# Nanobody edits against a cupin domain-containing protein

The target is a cupin domain-containing protein from Actinomycetota.

Target sequence: MKAVFRQDASPVVDDEGVELRLAEIGGGMSAAFVRLPAGADLRPALKGLPDDLCQCPHWGYLLAGRLEMHTAHGRQEYRAGQAVYWAPGHAPVALEDTEYVDFSPTEEFRPVLDHLTGSK

Starting nanobody, numbered sequentially rather than by an antibody scheme: QVQLVETGGGLVQPGGSLRLSCTASGFTSPGFVSNWVRQAPGKGLEWLSSIMADGDRTLYADSVKGRFTISRDNAKNTLYLQMNSLQPDDTAVYFCAKTQIGPGLKIETYWGQGTQVTVSS

Predicted starting complex, target first:
Amino acid sequence: MKAVFRQDASPVVDDEGVELRLAEIGGGMSAAFVRLPAGADLRPALKGLPDDLCQCPHWGYLLAGRLEMHTAHGRQEYRAGQAVYWAPGHAPVALEDTEYVDFSPTEEFRPVLDHLTGSK
Amino acid sequence: QVQLVETGGGLVQPGGSLRLSCTASGFTSPGFVSNWVRQAPGKGLEWLSSIMADGDRTLYADSVKGRFTISRDNAKNTLYLQMNSLQPDDTAVYFCAKTQIGPGLKIETYWGQGTQVTVSS
Repeated sequence: MKAVFRQDASPVVDDEGVELRLAEIGGGMSAAFVRLPAGADLRPALKGLPDDLCQCPHWGYLLAGRLEMHTAHGRQEYRAGQAVYWAPGHAPVALEDTEYVDFSPTEEFRPVLDHLTGSK
Repeated sequence: QVQLVETGGGLVQPGGSLRLSCTASGFTSPGFVSNWVRQAPGKGLEWLSSIMADGDRTLYADSVKGRFTISRDNAKNTLYLQMNSLQPDDTAVYFCAKTQIGPGLKIETYWGQGTQVTVSS
């Protein structure tokens, strides 16, 4: 059994209000702690992945703000207080200053992380 | 080279209206979010409004929602802020800014020089 504080998770980015921190949480899963300022759009960062979207499924909880998740078939809004499932093929756009935590399979997220950090 | 130039500032009476323009040049890729931000005398920067790169979404701070409208004209590479029902506490320097979160999670932000808006009777 494992728990991690956000501040103890490994920083991937922490710049201009955009924060991504990761920790393996057990059971083959990773926890991602995410902060996005209003207007942050991750679609350009995902270009080059299959369909230019994140294909790793996420399960999570919005702690603050409001988020639009874009897919090949449209987009859906989510807001603070919701537990969420984001199926493969998604990209986030923050509609407010937004904070969430999500959980994803470590092996499936690895290619997305490598793409986002330029480690391919 | 990338440039952003704001125009349309000036002096206006309370209750009045102004339209700010921000002309962009030198941007060669899509994916930039366009923003209006202001700085009142002696205060920090306050985000006001954004329009997403694809144009489908506009966002507003609560302090300006219903009074300010962000829009753009892609043919002119120009961003607008229509400001109605102006009050003295809207007095500030108004900036346009363009931001992209690109490959490698590299964040690029470009700022204009600002245009002064003064609301006074």

Nothing here is measured: the structures and their effects on binding are computed, and are best read as plausible estimates.

## CDR2 beside target Leu95

Trial 1 is R57L, and predicted affinity increases greatly. The binder's Arg57 forms salt bridges with target Glu68 and Glu77 and rests against Leu95, but also lies near the target's positive Arg66. Leucine keeps only the Leu95 contact, while binder Asp56 gains a backbone hydrogen bond to target Arg75. A compact nonpolar fit without charge repulsion seems to outweigh the salt bridges. This variant becomes the current lead.

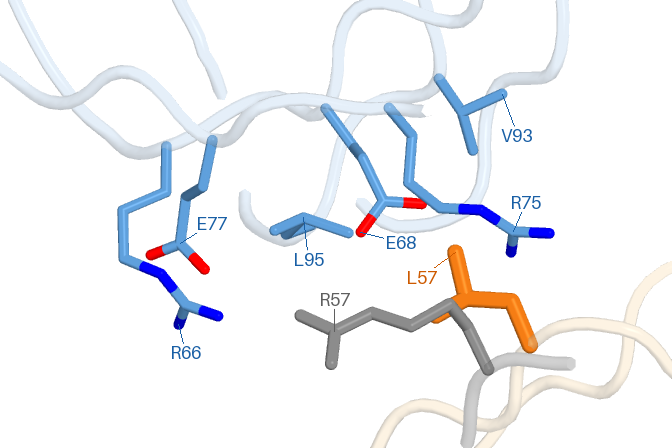
R57L near target Arg66, Glu68, Glu77 and Leu95, with the old side chain gray, the new one orange and target residues blue. In every panel, a dashed line is a polar contact in that particular model; the text follows the consensus of the predictions, so the two can differ.

Trial 2, L57Y, is computed to be strongly unfavorable. Where leucine sits against target Leu95, tyrosine leaves the binder without a reliable placement. The ring may be too bulky for this spot, and Leu57 stays.

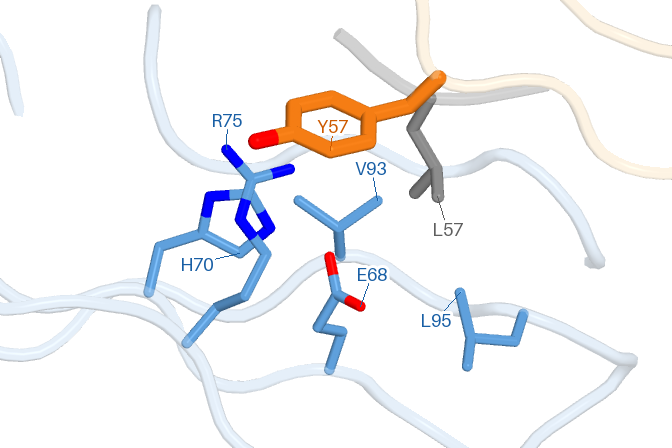
L57Y laid onto the earlier design's pose, near target Glu68, His70, Arg75 and Leu95.

## Side chains along CDR3 and CDR2

Trial 3 makes T99N in CDR3, and predicted affinity decreases sharply. Binder Thr99 only grazes target Glu16, yet the asparagine variant yields no trustworthy complex. So light a contact does not explain the loss; threonine may help shape the loop.

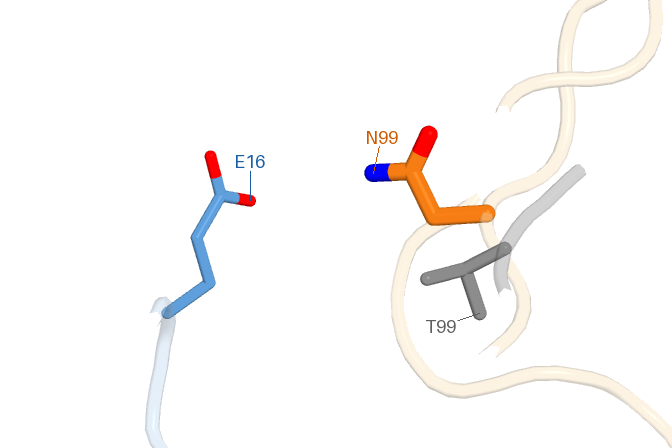
T99N beside target Glu16.

In trial 4, G102T is predicted to be highly deleterious. Binder Gly102 brushes target Pro44 and Ala45, and threonine brushes Ala45 alone. The neighboring binder Pro103 now presses against Ala45, while binder Asp56 loses its backbone hydrogen bond to target Arg75. Glycine may allow a backbone shape that residues with side chains adopt poorly.

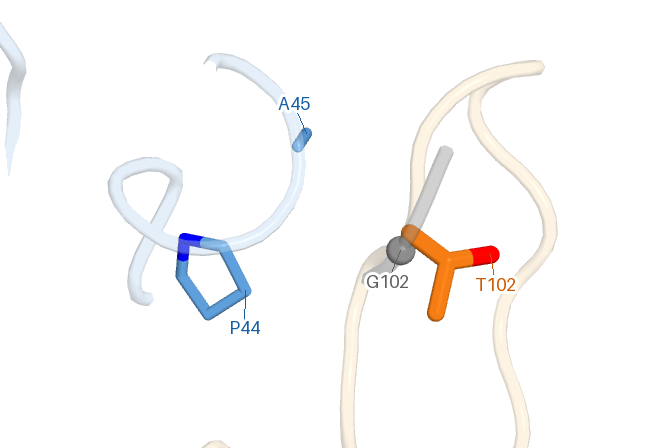
G102T beside target Pro44 and Ala45.

Trial 5, T99R, is computed to be unfavorable. In place of threonine's faint contact with target Glu16, arginine hydrogen bonds to the backbone of target His115 and Leu116 and lies against Thr117 and Gly118. The binder docks differently, however, so these contacts are not simple additions to the existing interface. The current lead keeps Thr99.

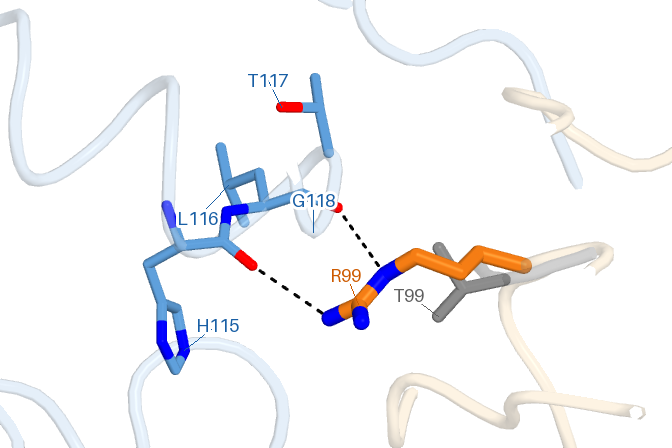
T99R with the old binder laid onto the new pose, near target His115, Leu116, Thr117 and Gly118.

With L57K in trial 6, predicted affinity decreases steeply. The leucine that meets target Leu95 gives way to a flexible, charged chain, and no dependable binding mode emerges. Lysine, like the original arginine, may put positive charge too near target Arg66, despite the acidic residues close by.

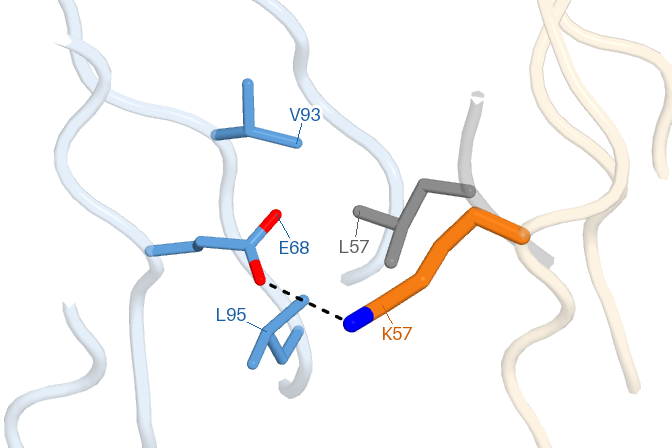
L57K near target Glu68, Val93 and Leu95.

Trial 7 is G102Y, which is predicted to be severely deleterious. Glycine's light touch on target Pro44 and Ala45 has no counterpart to inspect, because the variant cannot be placed with confidence. Taken with threonine, this suggests that the loop needs glycine's flexibility or its small size.

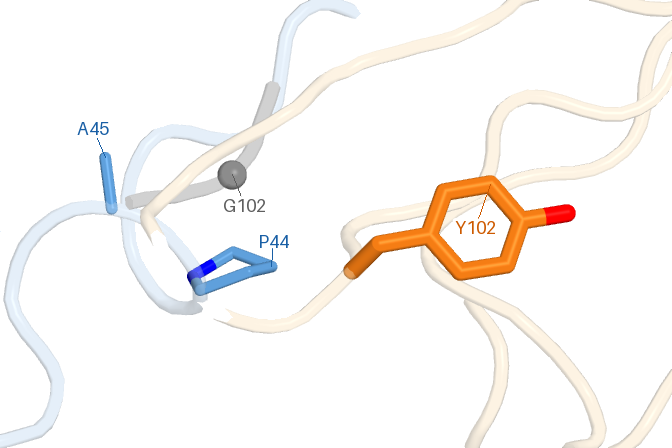
G102Y laid onto the earlier design's pose, beside target Pro44 and Ala45.

The edit in trial 8, M52E in CDR2, is computed to be very unfavorable. In the current lead, Met52 lies against target Gly39 and Asp41; with glutamate, the docking is uncertain. A carboxylate would plausibly be costly to bury here and be repelled by Asp41.

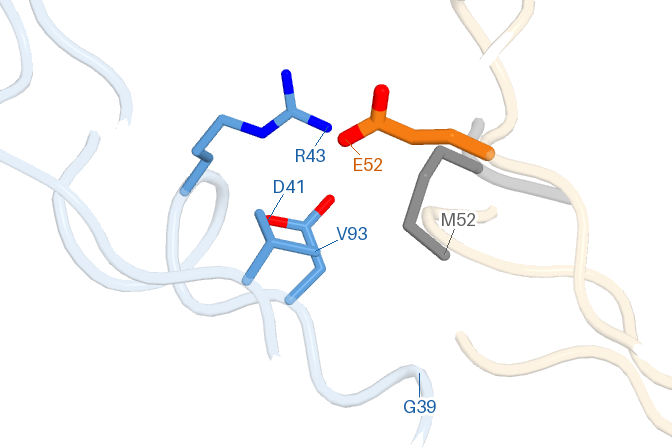
M52E laid onto the earlier design's pose, near target Gly39, Asp41, Arg43 and Val93.

Trial 9 introduces I101F in CDR3, and predicted affinity decreases by a wide margin. Binder Ile101 nestles among target Val18, Ala40 and Leu42, and its backbone hydrogen bonds to that of target Ala45. Phenylalanine gives no credible pose. It is just as nonpolar in character, so shape is the likelier problem.

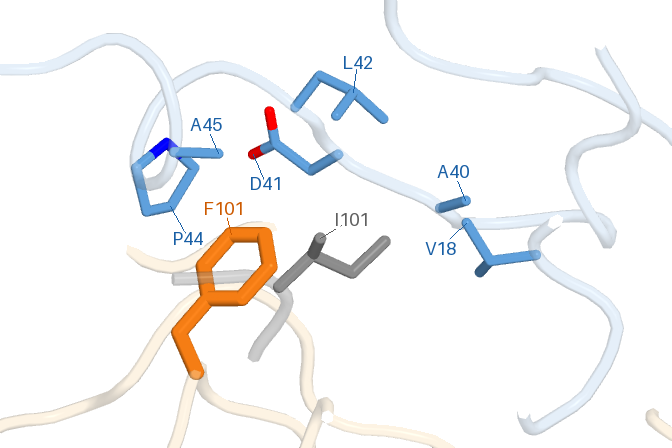
I101F laid onto the earlier design's pose, among target Val18, Ala40, Leu42 and Ala45.

In trial 10, M52L is predicted to be strongly deleterious. Replacing the methionine that covers target Gly39 and Asp41 again leaves the complex unresolved. Leucine is uncharged, so charge cannot account for both results at this position. Methionine's long, unbranched, nonpolar chain may be what fits.

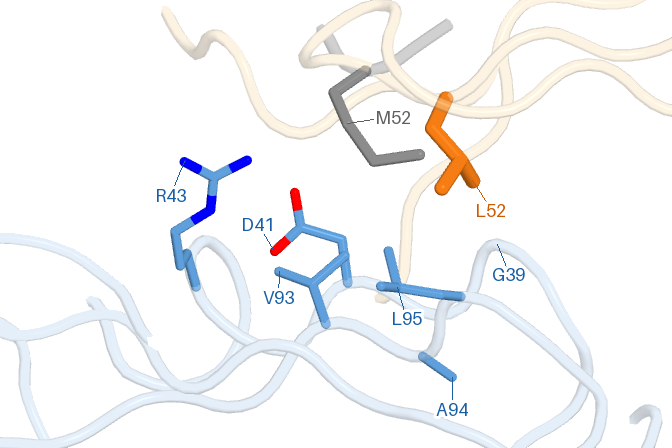
M52L near target Gly39, Asp41, Arg43 and Val93.

## CDR1 and CDR3 around target Pro44 and Leu116

Trial 11, G31D in CDR1, is computed to be favorable. Binder Gly31 scarcely reaches target Pro44, whereas aspartate sits against it and forms a salt bridge with target Lys47. The short acidic side chain appears to supply both packing and a complementary charge. G31D joins R57L in the current lead.

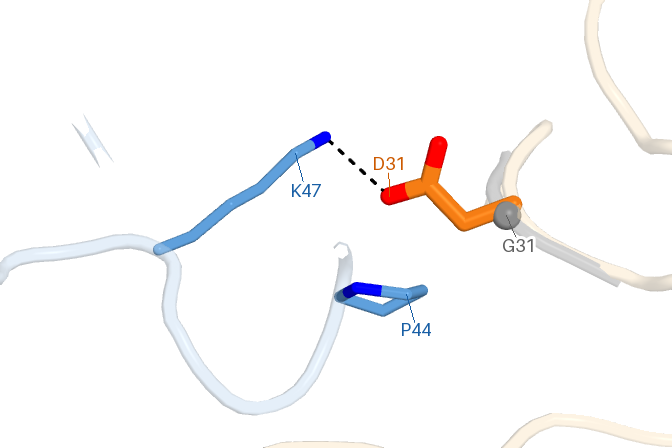
G31D beside target Pro44 and Lys47.

Trial 12 makes L105I in CDR3, and predicted affinity decreases. Both side chains contact target Val13 and Leu116, and the hydrogen bond between the backbones of binder residue 105 and target Leu116 persists. Elsewhere, binder Ile101 loses its contact with target Val18. Moving the branch closer to the backbone may nudge the loop, and Leu105 is retained.

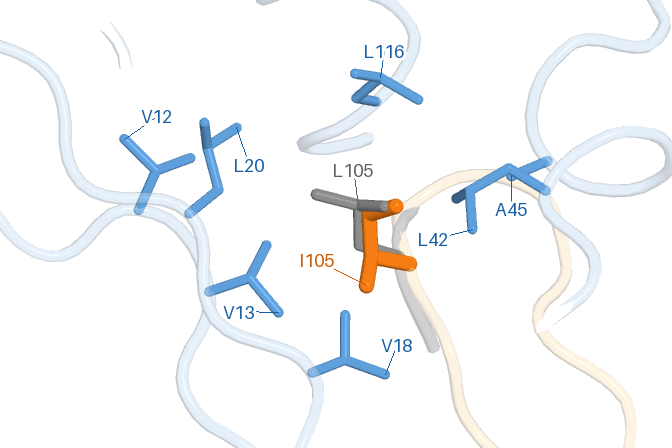
L105I among target Val13, Val18, Leu20 and Leu116.

In trial 13, P103Q is predicted to be neutral. Binder Pro103 skims target Pro44 and Ala45, and glutamine does the same while just reaching target Lys47. Neither seems to contribute much to the interface, so the current lead is unchanged.

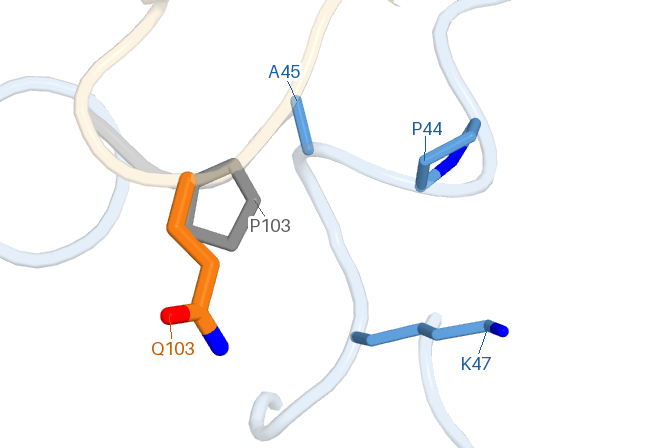
P103Q near target Pro44, Ala45 and Lys47.

Trial 14 is D31Q, and the decrease in predicted affinity is large. Glutamine still rests on target Pro44, but the salt bridge with target Lys47 disappears, as does the contact between binder Ile101 and target Val18. Since both glycine and glutamine trail aspartate, its charge probably matters more than its packing.

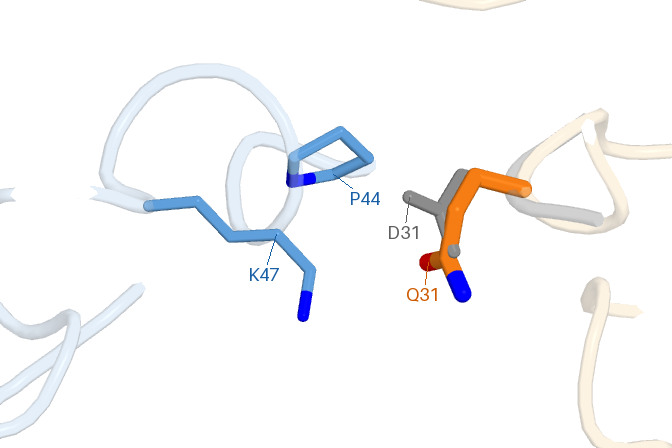
D31Q beside target Pro44 and Lys47.

## Packing by CDR2 and CDR3

Trial 15, L57F, is computed to be highly unfavorable. Phenylalanine keeps leucine's contact with target Leu95 and spreads onto target Glu68, His70, Arg75 and Val93. The wider footprint does not itself explain the loss, though the ring may crowd polar groups or shield them from water. As with tyrosine, an aromatic side chain seems a poor match here.

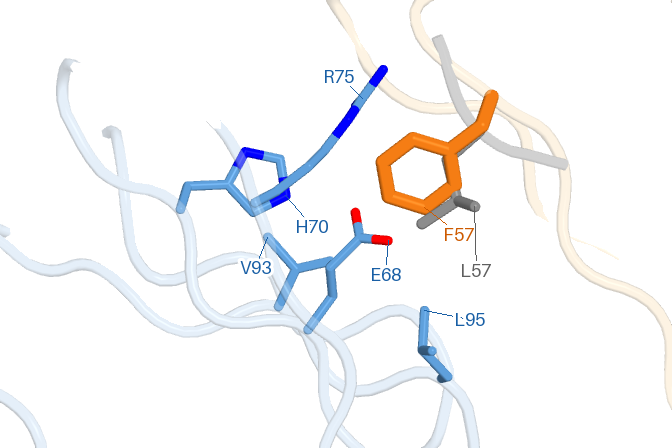
L57F among target Glu68, His70, Arg75, Val93 and Leu95.

With I101L in trial 16, predicted affinity decreases drastically. Isoleucine fits against target Val18, Ala40 and Leu42, but its isomer produces no convincing complex. Size and hydrophobicity hardly change, so this result, like that of phenylalanine, points to a need for isoleucine's particular shape.

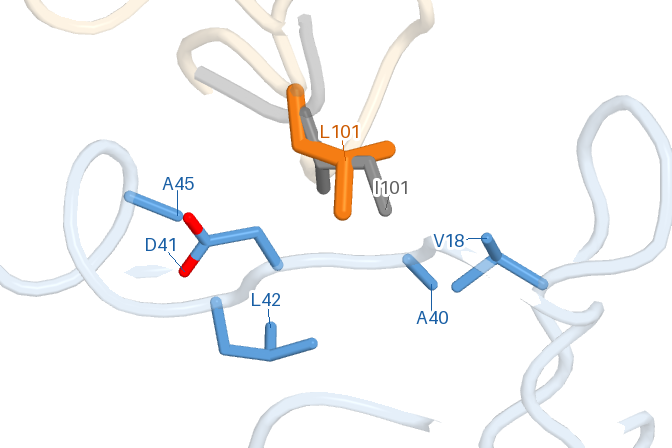
I101L laid onto the earlier design's pose, among target Val18, Ala40, Leu42 and Ala45.

Trial 17, Q100L in CDR3, is predicted to be beneficial. Glutamine and leucine both lie against target Pro44, so the partner stays the same. A hydrocarbon side chain probably suits the proline ring better than an amide that must shed water. Q100L is carried into the current lead.

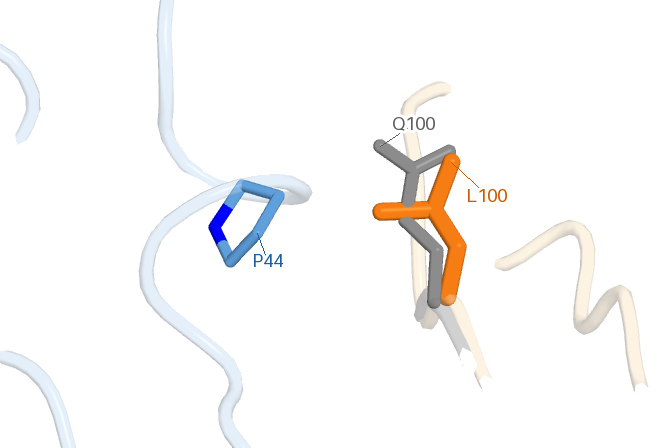
Q100L beside target Pro44.

## The whole interface

The best design overall is R57L/G31D/Q100L. Its predicted affinity is far higher than that of the starting nanobody, and its interface is modelled with confidence.

Final sequence: QVQLVETGGGLVQPGGSLRLSCTASGFTSPDFVSNWVRQAPGKGLEWLSSIMADGDLTLYADSVKGRFTISRDNAKNTLYLQMNSLQPDDTAVYFCAKTLIGPGLKIETYWGQGTQVTVSS

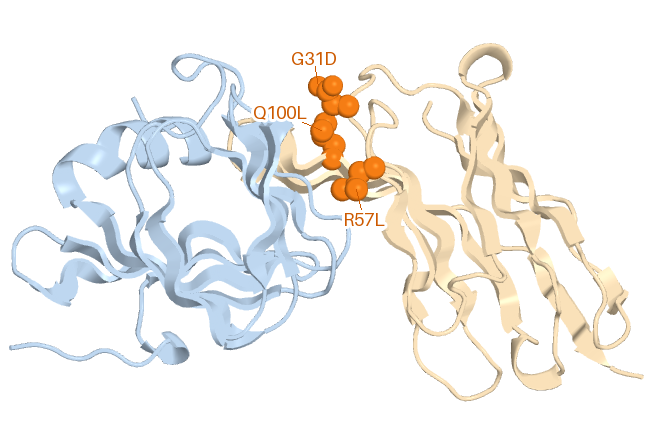
The final complex, with the target pale blue, the binder pale orange and the side chains that differ from the start as orange spheres.

The predictions favor a CDR3 that lays closely fitted aliphatic side chains on the target's nonpolar surface: Leu100 on target Pro44, Ile101 among target Val18, Ala40 and Leu42, and Leu105 on target Val13 and Leu116. Backbone hydrogen bonds tie this loop to target Ala45 and Leu116. Binder Thr99 and Gly102 are preferred despite making little contact, while position 103 tolerates glutamine.

Outside CDR3, the predictions favor an acid at binder position 31 facing target Lys47, methionine at 52, and a compact, uncharged leucine at 57. The modelled interface also includes salt bridges from binder Asp54 to target Arg43 and from binder Asp56 to target Arg43 and Arg75, along with contacts from binder Trp47, Leu59, Ile107 and Thr109, though no trial tests these positions.

In the binder, the predictions argue against aromatic or positive residues at 57, a side chain at 102, and loss of the charge at 31. They also disfavor seemingly mild nonpolar swaps at 52, 101 and 105, where this target appears to want a specific shape as well as hydrophobicity.